# Designing a minibinder for an oxidized purine nucleoside triphosphate hydrolase

How can a helical binder hold a surface rich in charged side chains and loops? Charged groups give up favorable contact with water when buried, and loops expose backbone atoms that need hydrogen-bond partners. This is the problem at a glutamate-rich site on an oxidized purine nucleoside triphosphate hydrolase from Endogonaceae.

Target sequence: MTEVRIASKKIFTLVLLHIEAQKKILLGFKKRGFGADRYNGFGGKVEAGETIEAAAYRELEEEAGITTDVLEKVGLLWFTFRGDTKGLEVHVFRAASYNGVPMESEEMKPQWFPTSEIPFSQMWADDHHWFPLFLSGKKFVGKFHFLEDQVTITGKVLDVVDELPEGFDIGIDSC

Starting 79-residue minibinder: QNDSSEERRQELLAEARSLANMIRRIMRRIYRVMQLYQEYRQNGDDGDELEELLEQLQRLFRKLRALRRMLREVMQQLQ

This is the structural model for those sequences.
């Protein structure tokens, strides 16, 4: 098997709405597309002419029907897949409150979970590694290499940090 | 019992307002992406960036259609 070089990156957002006092988190069941049939936070690709933060606010509303006044940057994740030249740079945000009522969209069905009952077996395989850091209020940087099956992780780096870097450099951060 | 019917009605009204706001924002974003597309064409930029902008527009129009359908469904429940 030949590992391919990463030639480009795509930038994504991921918002996790965590109501700490009520020990609950809002996740969405992805109904179609990349990552379908899994629970995830809310997010998507950062589009041309858009800042990363603006995309995070936009995707939360589009996928869950809610808004928030403040998003906190809490994580930065790098994903690579065997056989794919594209790396995914995911900016993870925490929301601690929201406005409106969660609504099902074409892409996602929102559902509340107790933080003690997060459905990791129905989520991307990396999540159980870094969700505990997220829930404890830590900032983190992670790198995960998946096989073509999008389930099996063969490379993992995960660090707690005091400050998040602005992003990943393809020449330095690709493994 | 009448309180639960009024609660349902108020939830539907909030959903309709949220959907209407999302539609307005997507239409504004479509307009901005169309402006970027025209600027790239006028500057002679290559096809890779224009193709990405076209893909973005296709996704935005798909989302707009879905939101309009959802709003119609909510408005039907309010009648």
């Amino acid at each position: 098997m030949t590992e391919v070089r990463i030639a480009s990156k795509k930038i994504f957002t991921l918002v996790l709405l965590h109501i700490e006092a009520q020990k609950k988190i809002l996740l969405g069941f992805k109904k179609r597309g990349f990552g379908a049939d899994r629970y995830n936070g809310f997010g998507g690709k950062v589009e041309a002419g858009e800042t990363i933060e603006a995309a995070a606010y936009r995707e939360l509303e589009e996928e869950a029907g809610i808004t928030t006044d403040v998003l906190e940057k809490v994580g930065l994740l790098w994903f690579t897949f065997r056989g794919d030249t594209k790396g995914l740079e995911v900016h993870v945000f925490r929301a601690a409150s929201y406005n409106g009522v969660p609504m099902e969209s074409e892409e996602m069905k929102p559902q509340w979970f107790p933080t003690s009952e997060i459905p990791f077996s129905q989520m991307w395989a990396d999540d159980h590694h870094w969700f505990p850091l997220f829930l404890s209020g830590k900032k983190f940087v992670g790198k995960f290499h998946f096989l073509e099956d999008q389930v099996t992780i063969t490379g993992k780096v995960l660090d707690v940090v005091d400050e998040l870097p602005e992003g990943f450099d393809i020449g330095i951060d690709s493994c | 019992q009448n309180d639960s019917s009024e609660e349902r009605r108020q939830e539907l009204l909030a959903e309709a307002r949220s959907l209407a706001n999302m539609i307005r924002r997507i239409m504004r974003r479509i307009y901005r992406v169309m402006q970027l597309y025209q600027e790239y064409r006028q500057n002679g930029d290559d096809g890779d960036e224009l193709e990405e902008l076209l893909e973005q527009l296709q996704r935005l129009f798909r989302k707009l259609r879905a939101l309009r359908r959802m709003l119609r469904e909510v408005m039907q429940q309010l009648q």

All structures and binding outcomes here come from computer prediction, and none is measured. Each variant makes replacements in the binder and is compared with the baseline, the best design up to that point.

## The target's helix and flanking loops

What does M22Y do on the binder's first helix, where methionine rests against target E61? The variant is a poorer predicted binder, with no reliable placement on the target. A rigid ring may fit badly where a flexible chain lies.

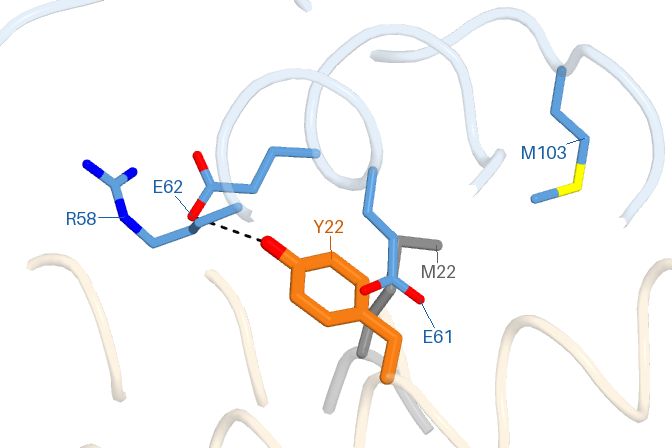
M22Y near target R58, E61, E62 and M103, with the old side chain gray, the new one orange and target residues blue. Here and below, any dashes link polar atoms that lie close in one sampled model; the text counts only contacts that most of the models share.

How do E15D and R29Y fare together? On the first helix, E15 touches target M103, while R29 lies against the like-charged target R58. Predicted affinity falls. The binding arrangement becomes uncertain, and neither replacement can be blamed individually.

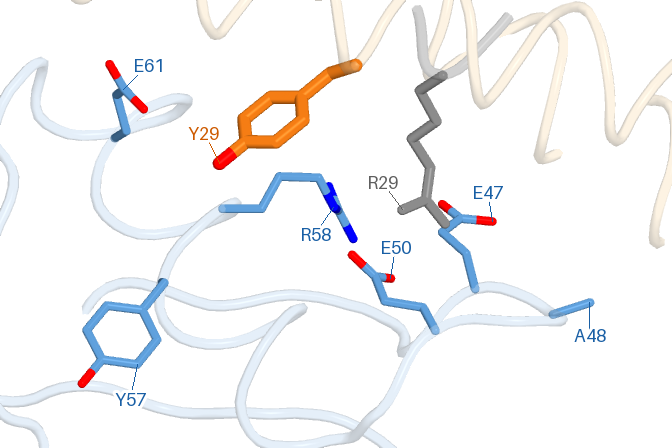
R29Y near target E47, Y57, R58 and E61.

What follows from Q56L on the second helix, where glutamine leans on target loop residue E47? The replacement is predicted to be harmless but brings no gain, so Q56 stays. Leucine also meets E47, suggesting that a similarly sized side chain can supply this contact.

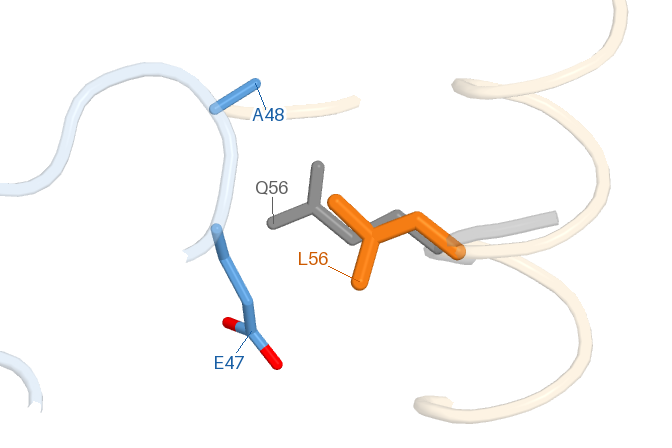
Q56L beside target E47 and A48.

How does R25K affect a first-helix position where arginine lies against target E61 and forms a salt bridge with it? Predicted affinity is about the same, and R25 stays. Lysine keeps the salt bridge without the close packing, so the charge probably matters most.

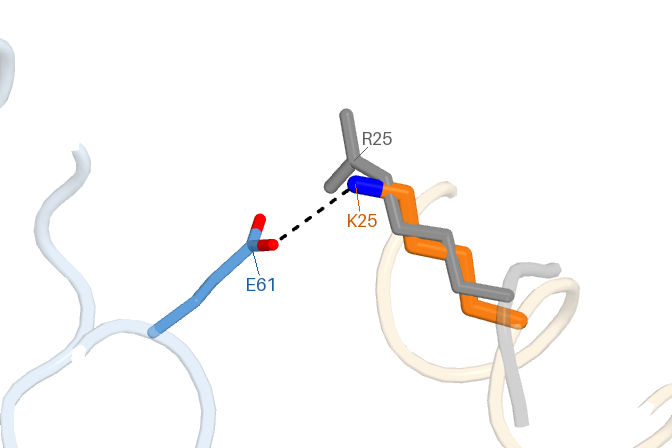
R25K beside target E61.

What happens with M22K, which puts a positive charge in place of the methionine against target E61? It is expected to reduce affinity. No dependable complex emerges, despite the nearby acid. Perhaps a charged tip is too costly to shield from water here.

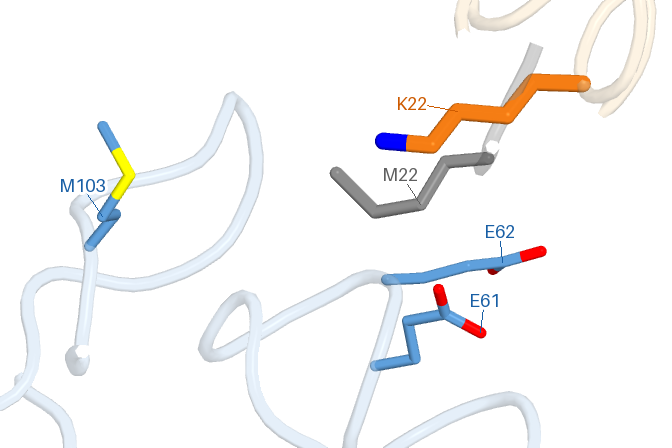
M22K near target E61, E62 and M103.

What is the effect of E15T, replacing the glutamate against target M103? Predicted affinity holds roughly steady, and E15 is retained. Threonine only grazes target V101 and M103, which suggests that neither glutamate's charge nor its full reach is essential.

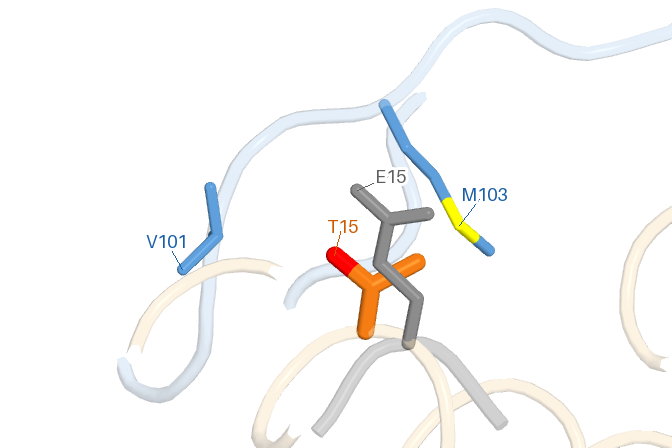
E15T near target V101 and M103.

How does R59Y fare on the second helix, where arginine forms a salt bridge with target E47? It is predicted to be harmful. The binder has no well-defined position, plausibly because neutral tyrosine cannot replace the charge pairing.

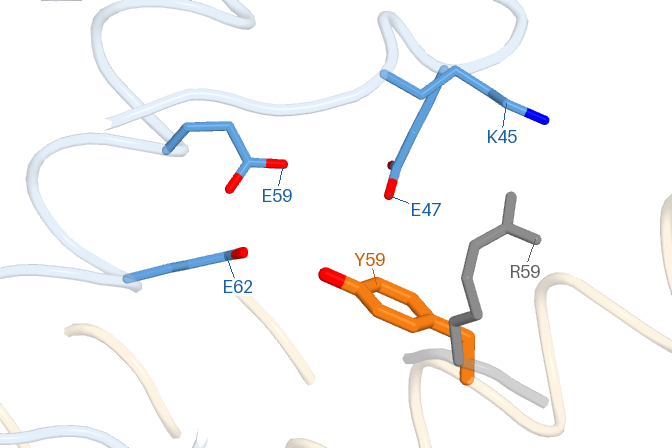
R59Y near target K45, E47, E59 and E62.

What about M22H, which sets a small polar ring where methionine meets target E61? Predicted affinity drops, and the docking is again uncertain. Histidine may lack the pliable, nonpolar surface of methionine.

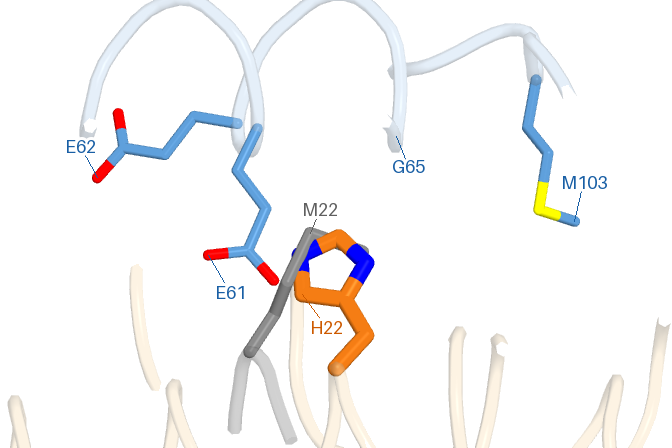
M22H near target E61, E62, G65 and M103.

And M22V, a short, branched hydrophobe in place of that methionine against target E61? This is a poorer predicted binder, also without a trustworthy placement. Taken together, the replacements here suggest a need for a long, flexible, uncharged side chain.

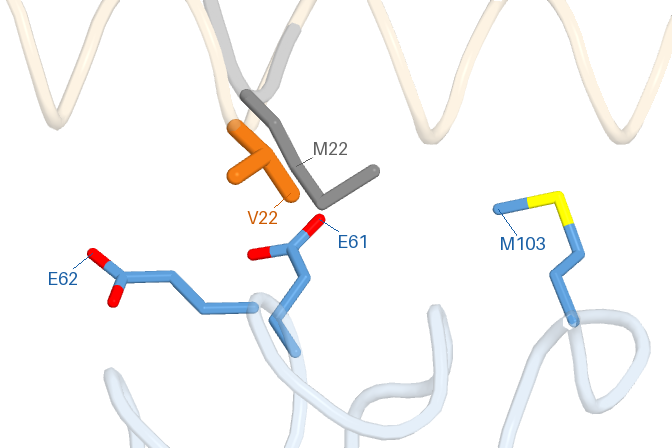
M22V near target E61, E62 and M103.

What does S18Q change on the first helix, where serine hydrogen-bonds to the backbone of target G65? It is expected to enhance affinity and enters the baseline. Glutamine bonds to the backbones of target G65 and V101 and nestles against G100 and M103. Its longer reach probably lets it tie the two loops together. Elsewhere, binder M22 gains contact with target G65, and binder E52 forms a salt bridge with target K45.

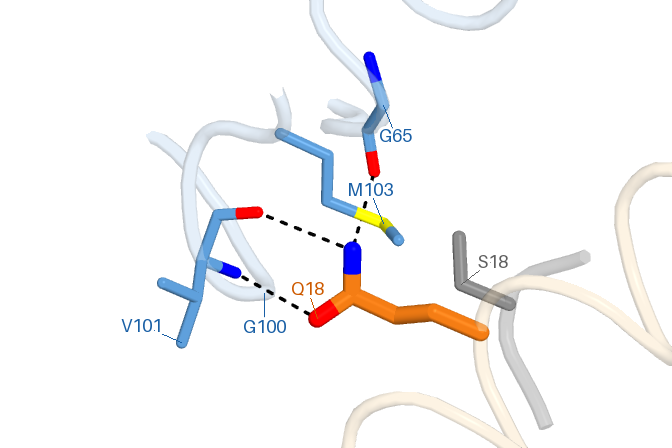
S18Q among target G65, G100, V101 and M103.

How does the new baseline respond to R25Y, replacing the arginine paired with target E61? Predicted affinity falls sharply, and no credible complex forms. Since lysine is tolerated, losing the positive charge is a likely cause, though the ring's bulk may contribute.

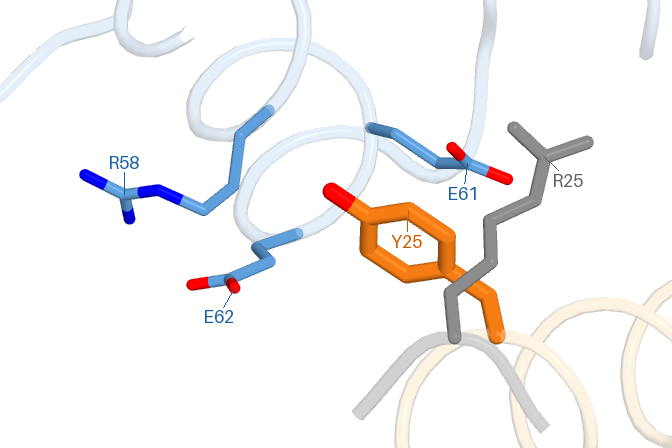
R25Y near target R58, E61 and E62.

What comes of L19A, shortening the first-helix leucine that sits against target M103? The replacement is predicted to be harmful. Alanine makes no lasting contact, and binder E15 also loses M103. Binder M70 now touches that methionine, but apparently cannot make up for leucine's hydrophobic cover.

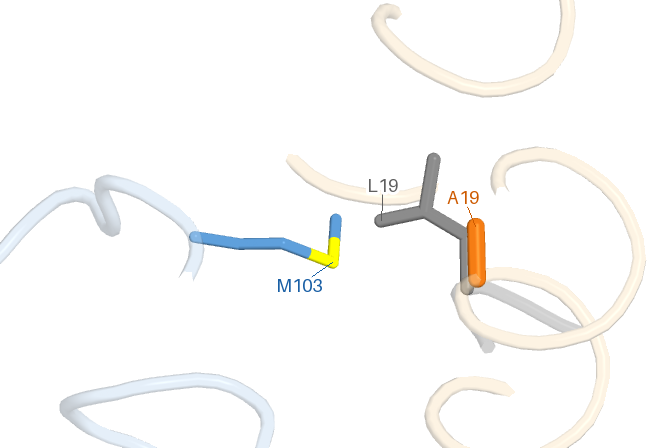
L19A near target M103.

## Around the target's E47–A48 loop

How does L53I fare on the second helix, where leucine only brushes target A48? The variant is a better predicted binder and becomes the baseline. Isoleucine has no consistent contact with the target, and the salt bridge from binder E52 to target K45 disappears. These contacts do not explain the gain.

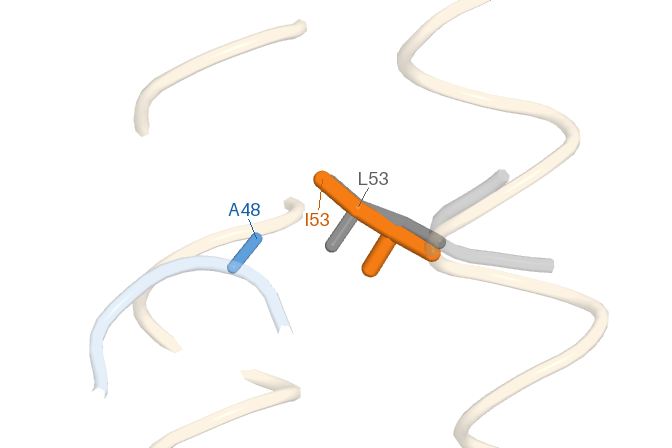
L53I near target A48.

What does L60Q do further along that helix, where leucine faintly touches target E62? Predicted affinity rises, and the replacement is carried forward. Glutamine just reaches target E47. Binder Q56 gains a hydrogen bond to the backbone of target A48, while binder E52 loses its salt bridge with target K10. The benefit may be indirect, with a polar neighbor helping Q56 settle against the loop.

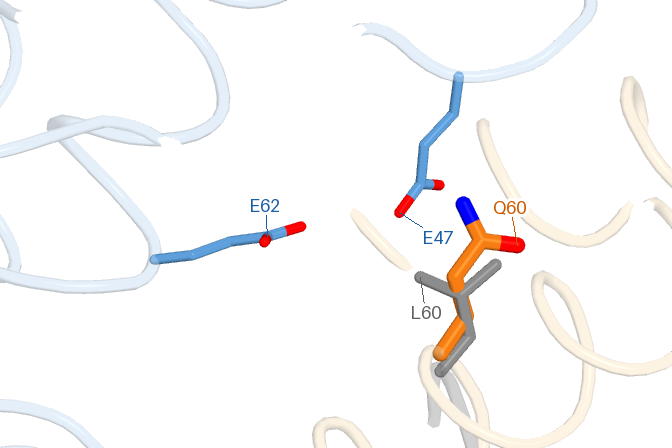
L60Q near target E47 and E62.

What is the result of Q56G, now that glutamine rests against target E47 and A48 and hydrogen-bonds to E47 and the A48 backbone? It is expected to reduce affinity. Glycine scarcely meets E47, and binder R59 comes close to the like-charged target K45. Lost side-chain contact is a likely cause, and glycine may also loosen the helix.

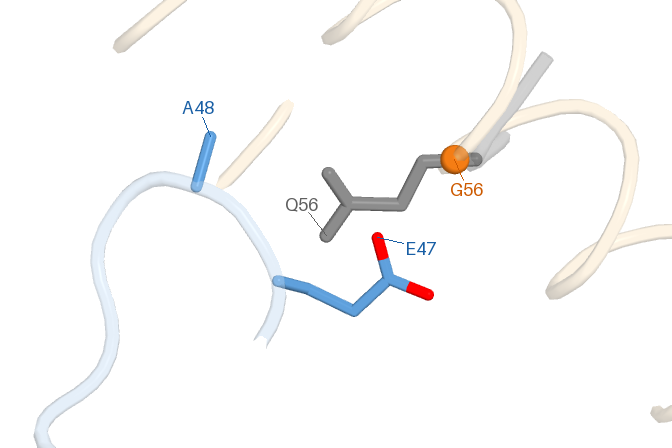
Q56G beside target E47 and A48.

## The first helix's contact face

How does R29W fare, given that arginine lies against target R58 and, in this baseline, forms a salt bridge with target E62? It is predicted to be very harmful, leaving the binder without a convincing placement. The E62 pairing may outweigh any repulsion from R58, or a large ring may not fit. Either would also be consistent with the earlier variant containing R29Y.

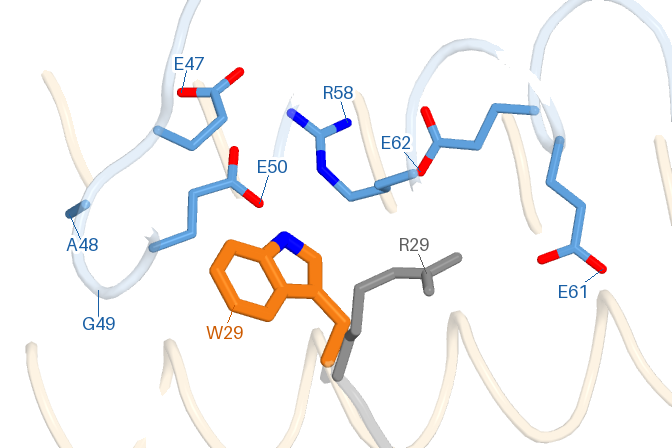
R29W near target E47, R58, E61 and E62.

What do E11L and A14Q do together early in the first helix, where neither original residue keeps contact with the target? The pair is predicted to be helpful, and both join the baseline. L11 lies against target V101, and Q14 lightly touches target G100 and V101. Binder R25 loses its close packing with target E61 but keeps the salt bridge. Added hydrophobic contact is a plausible reason, although neither replacement is tested alone.

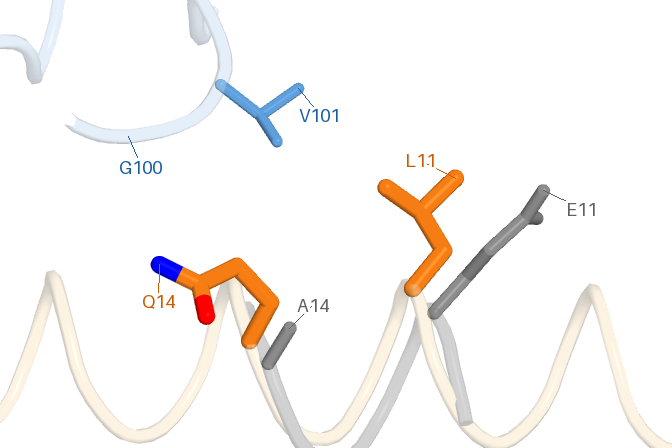
E11L and A14Q near target G100 and V101.

## The second helix at E47

What does Q56R do in place of the glutamine that contacts and hydrogen-bonds to target E47 and A48? Predicted affinity falls, so Q56 stays. Arginine still touches E47 and bonds to the A48 backbone, but it loses the E47 hydrogen bond and the packing against A48, and forms no salt bridge. Binder R25 regains packing with target E61, while binder L11 loses target V101. With leucine tolerated on an earlier baseline and glycine unfavorable, a medium-sized side chain seems to fit best.

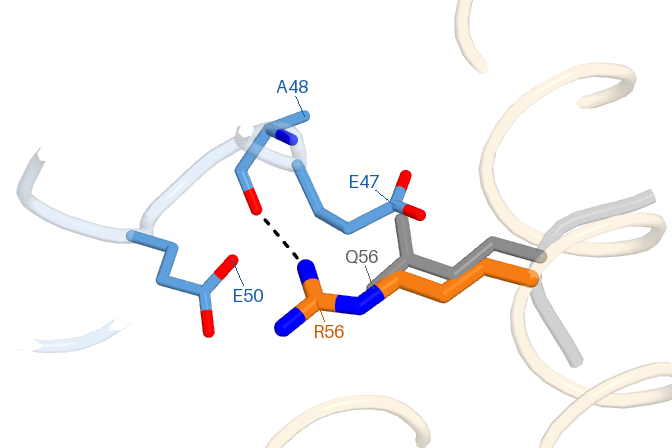
Q56R near target E47, A48 and E50.

## The whole interface

The best design carries E11L, A14Q, S18Q, L53I and L60Q. It is a far better predicted binder than the start, and its interface is modelled with confidence.

Final sequence: QNDSSEERRQLLLQEARQLANMIRRIMRRIYRVMQLYQEYRQNGDDGDELEEILEQLQRQFRKLRALRRMLREVMQQLQ

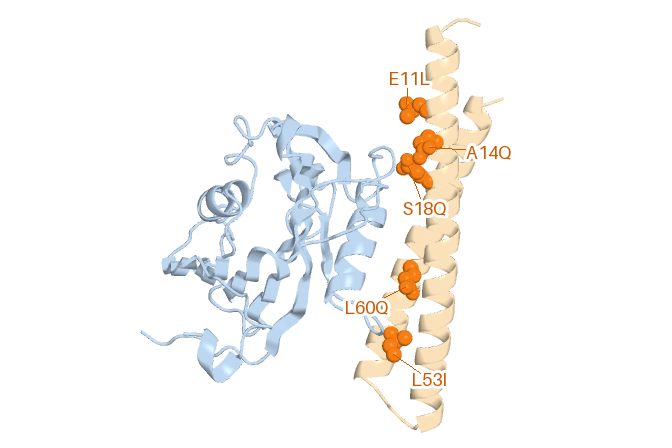
The final complex, with the target pale blue, the binder pale orange and side chains that differ from the start shown as orange spheres.

Along the target's acidic residues, the predictions favor positive partners: arginine or lysine at binder position 25 for E61, arginine at 29 for E62 and arginine at 59 for E47. Binder K63 and R69 also pair with target E62 and E106, though neither is varied.

At the target's loops, the predictions favor glutamine at binder position 18 to bond with the G65 and V101 backbones, and a medium-sized residue such as glutamine at 56 against E47 and A48. Nonpolar contact comes from binder L19 on target M103 and flexible binder M22 on target E61 and G65. Binder L11 adds contact with target V101, with its benefit seen only alongside Q14. Binder I53 and Q60 are favored despite little direct contact, and position 15 accepts threonine.

The predictions argue against the aromatic rings tried at binder positions 22, 25, 29 and 59, lysine or valine at 22, alanine at 19, and glycine or arginine at 56. A nearby target glutamate is not, by itself, reason enough to add a positive charge.